# Side-chain swaps in a minibinder against an Hpt domain protein

Target, an Hpt domain protein from Symmachiella: MNSTQTSGPIFSDFADDPDFEDLLEMFAETVGERRVLLQQQFRAGNVDDMRVTAHQLKGAGGGYGFDGLSSVAAELEQACKENDIDRVGQSLDTVLEYMGRIQA

Starting binder: SAKFSFILFLIFPLFLEQVSQILAREDGEARRRRIRRITSRFTRLVRRVREKEAEEREREREQ

Predicted structure:
Amino acid sequence: MNSTQTSGPIFSDFADDPDFEDLLEMFAETVGERRVLLQQQFRAGNVDDMRVTAHQLKGAGGGYGFDGLSSVAAELEQACKENDIDRVGQSLDTVLEYMGRIQA
Amino acid sequence: SAKFSFILFLIFPLFLEQVSQILAREDGEARRRRIRRITSRFTRLVRRVREKEAEEREREREQ
């Protein structure tokens, strides 16, 4: 069940190690930029561009200690591959919520 | 050490991704300025990681 209420912040598996702090901060900034990009792509109807962006998020998420990002991005990528616009919108909402919760 | 090698392993794909985005979205002088800025930031990050690695090796020799 999707909730419209904000859940708490999401931290990387590596968040407790200060040696990762700068790397995770830069990753979080990249996630923020990709969040804006996905919104722009959706407004423009550019579903194939969204597929590429989702694919990149799926591939990157786990490596930086955000397995949940990889999971939600995979759903969006699949919806884009199928060109199922209703499913794209629904999975995008989930991805954007997750990305908005990420903190370094 | 394995930790610092892993951090360095993650830095380069992140840098390459950011450069790729700049190349896709910007052109001209704005592109050059942003690439210089991001390159400088990543260079400083790599320097800090190597400094921490060197400090760790020094502590291990003193044991």

All structures and effects on binding described here were computational predictions, not measurements.

## Design 1: F6->L and E17->D

With F6->L and E17->D in place, the target was predicted to be engaged better than by the starting binder. Both swaps shortened side chains in the binder's first helix. Binder L6 still lay against target F20 but no longer against F14, while binder D17 kept the salt bridge to target R34 without the glutamate's packing. Elsewhere, binder I11 met target L23, and binder R41 and F42 left target M26.

These contacts did not readily explain the gain, and neither swap could be credited alone. Both were carried into the parent sequence, the best design so far and the basis for the next comparison.

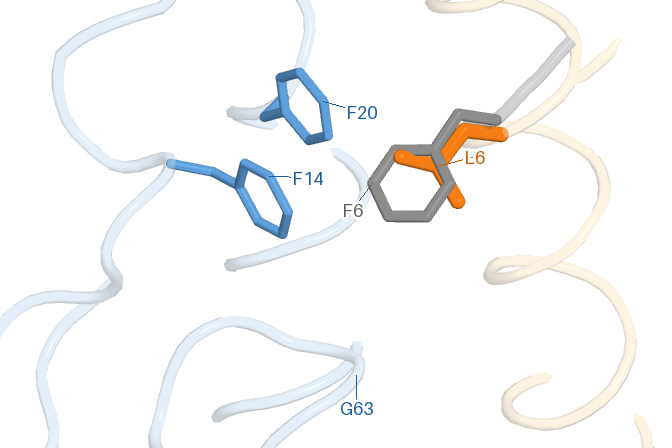
F6->L beside target F14, F20 and G63, with the old side chain in gray, the new one in orange and target residues in blue. Throughout, dashed lines are the polar contacts of just the one model drawn; only those that persist from model to model count as bonds in the text.

## Design 2: K52->R

For K52->R, the computed verdict was an improved binder. In the binder's second helix, arginine preserved the lysine's salt bridge to target D19, and farther away binder Q18 gained a hydrogen bond to the backbone of target M26. Arginine's broad guanidinium group may have paired more easily with the carboxylate. The swap joined the parent sequence.

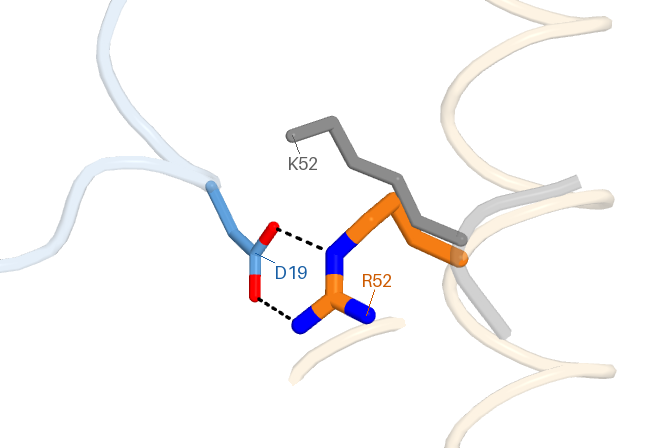
K52->R beside target D19.

## Design 3: L14->G

Basically, L14->G pushed predicted binding far downward. Binder L14, midway along the first helix, had nestled among target M26, F27, T30 and Y64; the glycine variant could not be placed reliably on the target. Glycine offers no side chain to cover this largely hydrophobic patch and also destabilizes helices, so both effects may have contributed. The parent sequence kept L14.

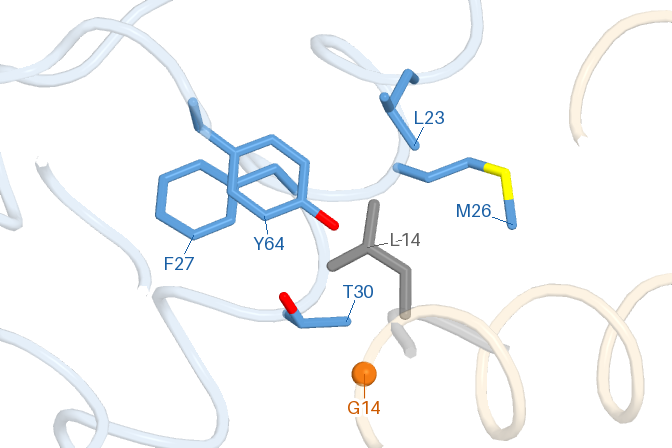
L14->G among target L23, M26, F27, T30 and Y64.

## Design 4: R41->Q

Once R41->Q was introduced, the binder was expected to hold the target far more loosely. In the parent sequence, R41 of the second helix formed a salt bridge with target E29 and again lay against target M26. The variant had no dependable modelled arrangement. Glutamine can hydrogen-bond but is shorter and neutral, which suggested that charge or reach mattered here. The swap was dropped.

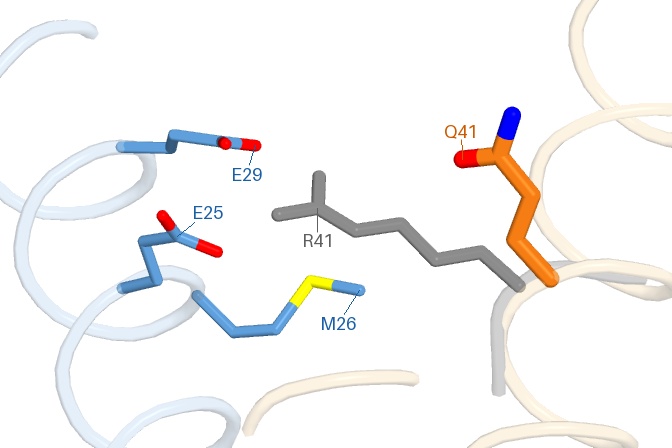
R41->Q laid onto the earlier design's pose, near target E25, M26 and E29.

## Design 5: K3->M and R25->K

With K3->M and R25->K in place, modelled engagement was far worse than for the parent sequence. Binder K3 had formed salt bridges with target D17 and D19 and rested against D19 and F20, whereas binder R25 only grazed target E33, L37 and Q40. The variant's placement was uncertain. Losing the charge at K3 seemed the likelier cause, though this pair could not establish that. Neither swap was kept.

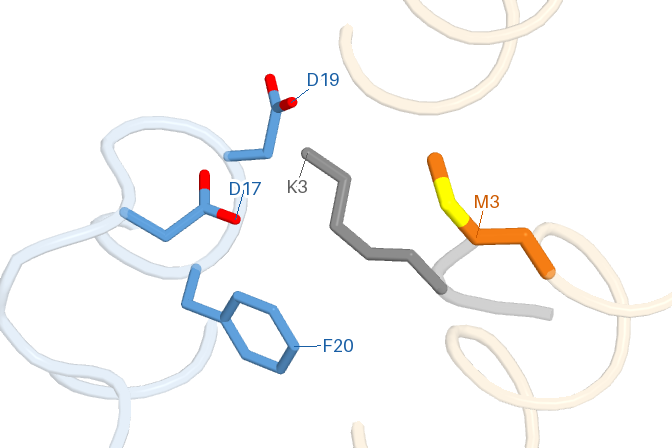
K3->M laid onto the earlier design's pose, near target D17, D19 and F20.

## Design 6: K3->S and R41->F

For K3->S with R41->F, the predicted verdict was a severely impaired binder, and no trustworthy complex emerged. The swaps removed the positive charges facing target D17 and D19 at one site and target E29 at the other. Neither serine nor phenylalanine can form a salt bridge, a plausible reason for the loss, although their shares could not be separated. Both were discarded.

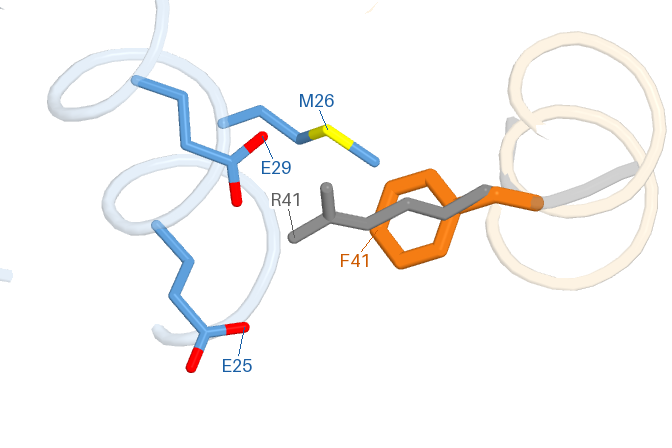
R41->F laid onto the earlier design's pose, near target E25, M26 and E29.

## Design 7: F4->D

F4->D drove computed binding sharply downward. Binder F4, near the start of the first helix, had leaned on target D19. Aspartate made no lasting contact with the target, although binder R52 now packed against D19. A negative charge was probably unwelcome beside this acidic stretch, and the ring's packing was lost too. The parent sequence retained F4.

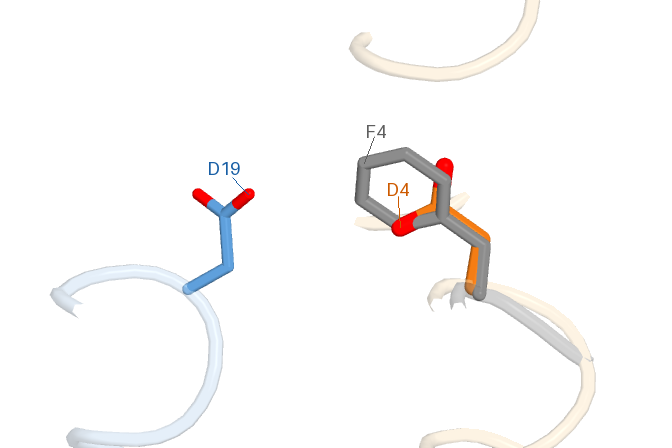
F4->D beside target D19.

## Design 8: L14->A

Once L14->A was made, the predicted hold on the target was much looser. Where leucine had reached target M26, F27, T30 and Y64, alanine merely brushed Y64. Binder L45 gained contact with target M26, while binder Q18 lost its hydrogen bond to that residue's backbone. Because alanine favors helices, this result and the glycine one together pointed to missing hydrophobic bulk as the shared problem. The swap was set aside.

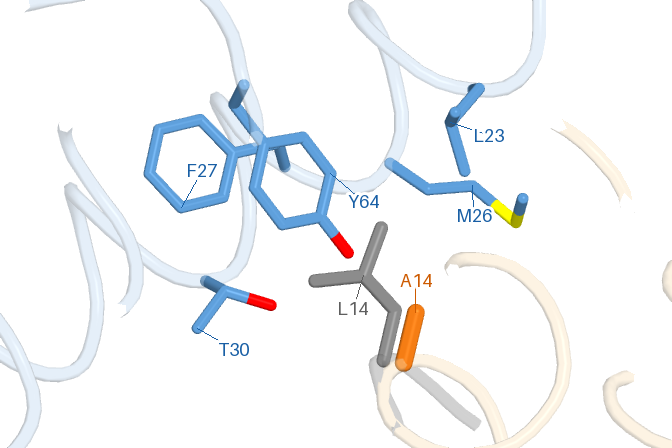
L14->A among target L23, M26, F27, T30 and Y64.

## Design 9: I7->T

With I7->T in place, the target was predicted to be engaged far less well. Binder I7, in the first helix, had sat against target D19 and F20, and the variant found no convincing position. Threonine is beta-branched like isoleucine but smaller and polar, so it probably made a poorer neighbor for the aromatic ring. I7 stayed.

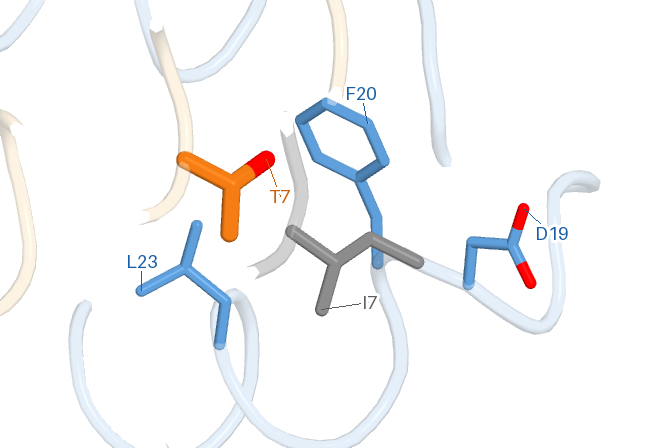
I7->T near target D19, F20 and L23.

## Design 10: L14->A and Q18->K

The computed verdict on L14->A with Q18->K was a greatly impaired binder. Binder A14 again only skimmed target Y64, and binder L10 lost its backbone hydrogen bond to that tyrosine. At binder position 18, hydrogen bonds to target T30 and the M26 backbone gave way to a salt bridge with target E33. The new charge pair apparently could not make up for the missing leucine, and the parent sequence was unchanged.

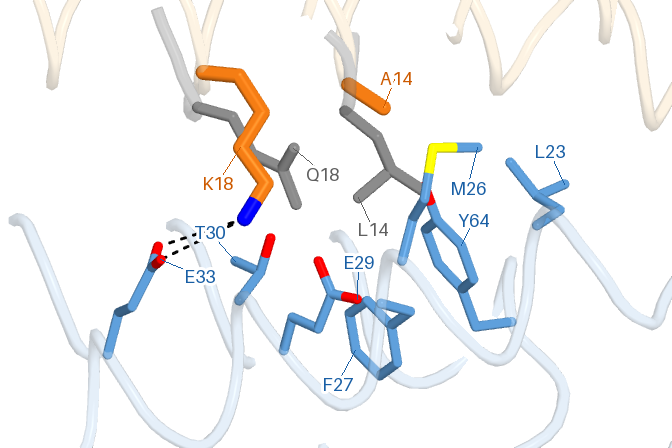
L14->A and Q18->K near target M26, F27, E29, T30, E33 and Y64.

## Design 11: A30->E

Basically, A30->E left predicted binding about where it was. This position in the binder's second helix had no persistent target contact as either alanine or glutamate, which likely explained the tolerance. The hydrogen bond from binder Q18 to the target M26 backbone disappeared at no evident cost. The swap was not carried forward.

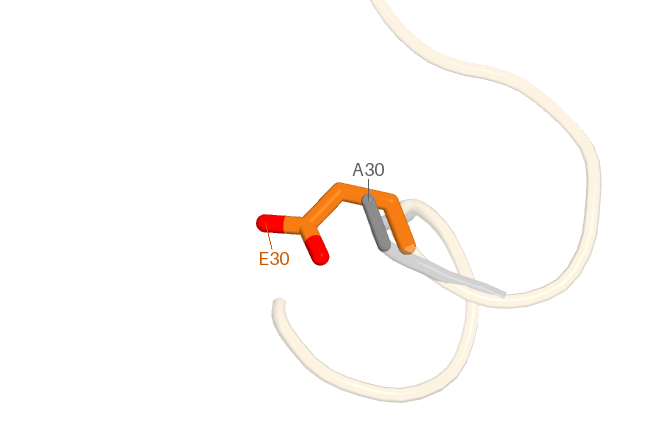
A30->E, with no target residue close enough to be drawn.

## Design 12: R25->Y and R41->V

Once R25->Y and R41->V were introduced, the modelled grip became far looser, and the binder shifted on the target. Binder Y25 lay against target R34 and L37, where arginine had made only glancing contacts. Binder V41 touched target D22, L23 and M26, but the salt bridge to target E29 was gone, as was binder Q18's bond to the target M26 backbone. The added packing seemed a poor trade for those polar contacts, though neither swap could be blamed alone. Both were dropped.

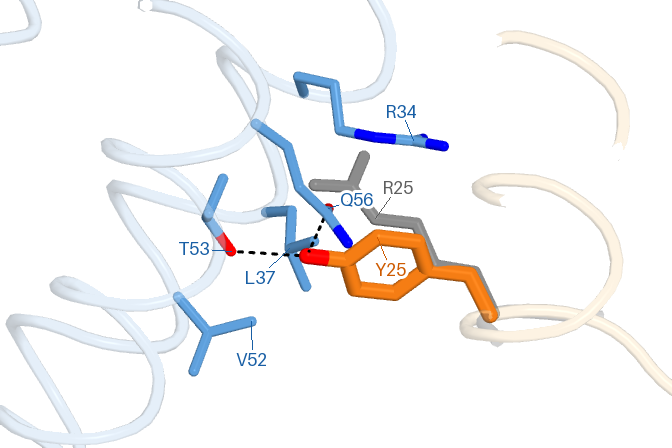
R25->Y with the old binder laid onto the new pose, near target R34, L37, V52, T53 and Q56.

## Design 13: K3->M

With K3->M alone in place, predicted engagement was far worse than for the parent sequence, and the binder had no reliable placement. This swap therefore did not need R25->K to cause a large loss. Methionine roughly matches lysine in length and might still pack against target F20, but it cannot form salt bridges with target D17 and D19. Charge thus appeared to be the important feature, and binder K3 remained.

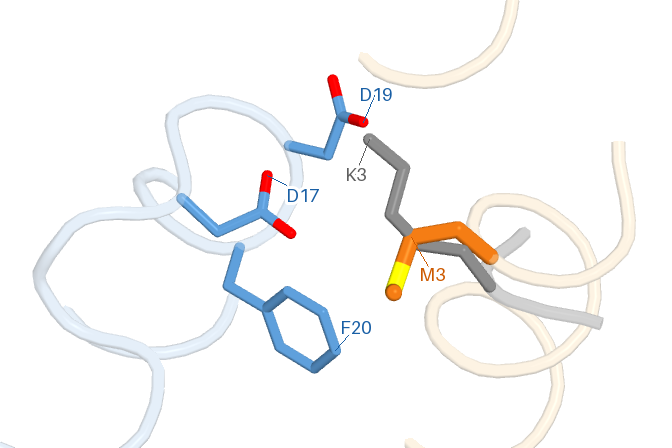
K3->M near target D17, D19 and F20.

## Design 14: I7->L and L14->A

For I7->L with L14->A, the predicted verdict was an impaired binder. Binder L7 kept isoleucine's contacts with target D19 and F20, while binder A14 only grazed target L23, M26 and Y64. Binder F4 left target D19, and binder Q18 lost its hydrogen bond to target T30. The decline was milder than with L14->A alone, hinting that leucine was acceptable at position 7, but neither swap was kept.

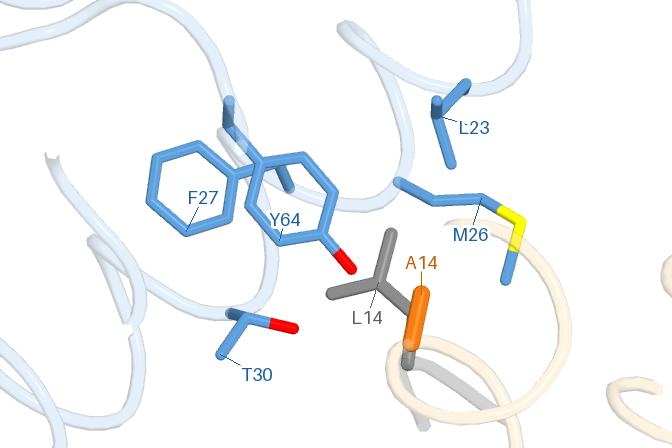
L14->A beside target L23, M26, F27, T30 and Y64.

## Design 15: Q18->K

On its own, Q18->K pushed computed binding upward. This first-helix position exchanged hydrogen bonds to target T30 and the M26 backbone for salt bridges with target E29 and E33. Binder Q21 also gained a hydrogen bond to E33, although binder D17 now sat near that same negative charge.

Those target glutamates lie about a helical turn apart, which probably suited a flexible, positive side chain. In design 10, L14->A had presumably masked the benefit. Q18->K entered the parent sequence.

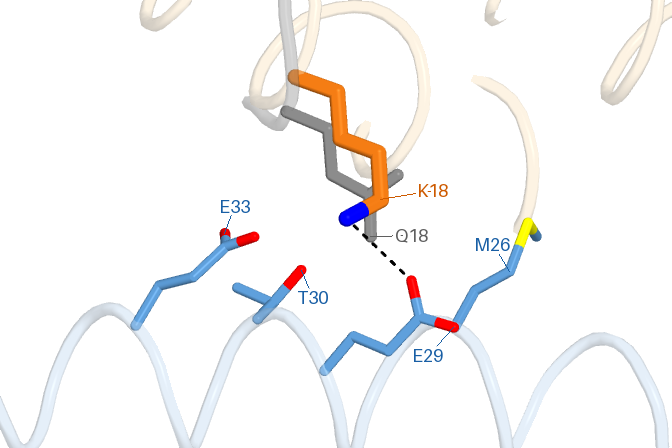
Q18->K near target M26, E29, T30 and E33.

## Design 16: I11->T and Q21->E

Once I11->T and Q21->E were made, binding was predicted to be far weaker, with no credible docked arrangement. Binder I11 had rested on target L23, and binder Q21 had hydrogen-bonded to target E33. Threonine may have weakened the hydrophobic contact, glutamate may have repelled E33, or both. The pair was discarded.

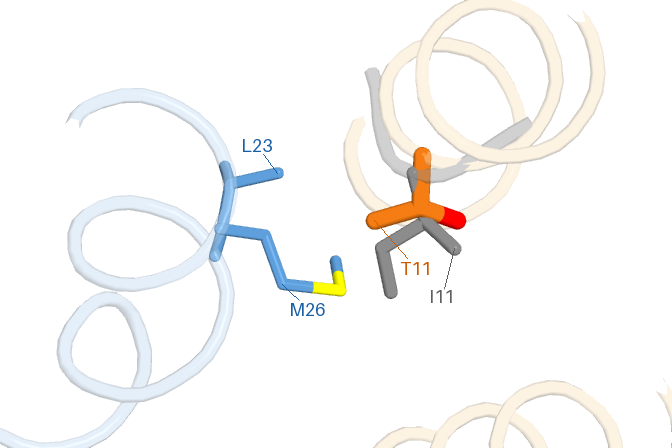
I11->T laid onto the earlier design's pose, near target L23 and M26.

## Design 17: I7->V and R41->Y

With I7->V and R41->Y in place, expected engagement fell far below that of the parent sequence, and the binder's position became uncertain. Valine trimmed the side chain that had met target D19 and F20, while tyrosine removed the charge paired with target E29. The result matched the other losses of binder R41, but valine's part remained unknown. Neither swap was retained.

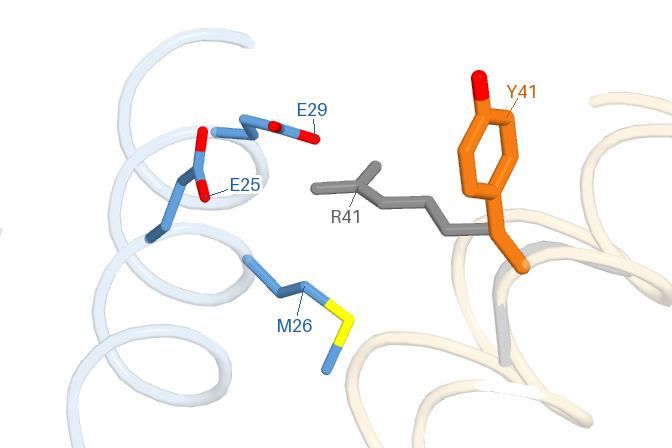
R41->Y laid onto the earlier design's pose, near target E25, M26 and E29.

## Design 18: L10->Y

The computed verdict on L10->Y was a heavily impaired binder. Binder L10, in the first helix, had fitted against target L23, G63 and Y64, with a backbone hydrogen bond to Y64. The variant yielded no well-defined complex. Tyrosine's larger, rigid ring and polar tip may not have fitted this recess, and the swap was dropped.

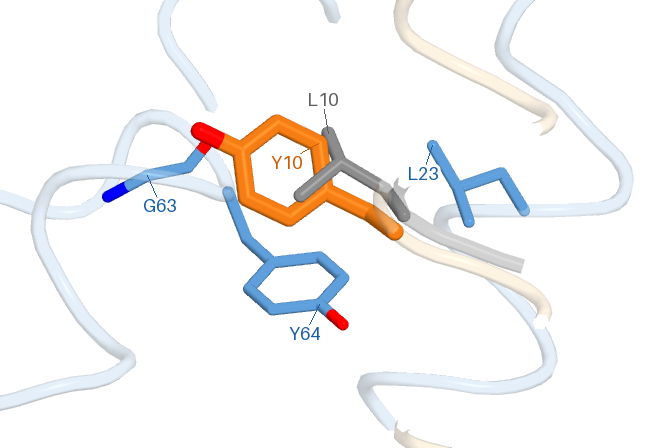
L10->Y laid onto the earlier design's pose, near target L23, G63 and Y64.

## The final design

The best design carried F6->L, E17->D, Q18->K and K52->R. It was predicted to bind far better than the starting binder, and its interface was modelled with confidence.

Final binder: SAKFSLILFLIFPLFLDKVSQILAREDGEARRRRIRRITSRFTRLVRRVREREAEEREREREQ

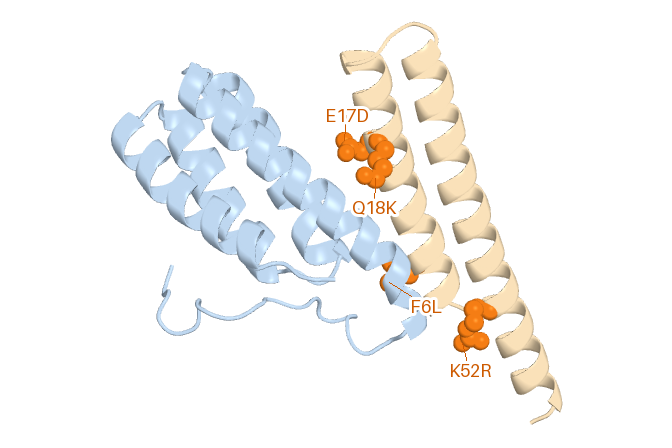
The whole final complex, with the target in pale blue, the binder in pale orange and side chains that differ from the start as orange spheres.

## What this target wants from a binder

The predictions favored a hydrophobic stripe along the binder's first helix: L6 and I7 at target F20, L10 and I11 at target L23, and L14 against target M26, F27 and Y64. Medium-sized aliphatic side chains appeared to suit it. Shrinking binder L14, enlarging L10 to tyrosine or replacing I7 with polar threonine each carried a large predicted cost.

Around that stripe, they favored positive side chains facing the target's acids: binder K3 at target D17 and D19, binder R52 at target D19, binder R41 at target E29, and binder K18 at target E29 and E33. They argued against neutralizing binder K3 or R41 and against replacing binder F4 with aspartate. An added negative charge was tolerated at binder position 30, away from the interface.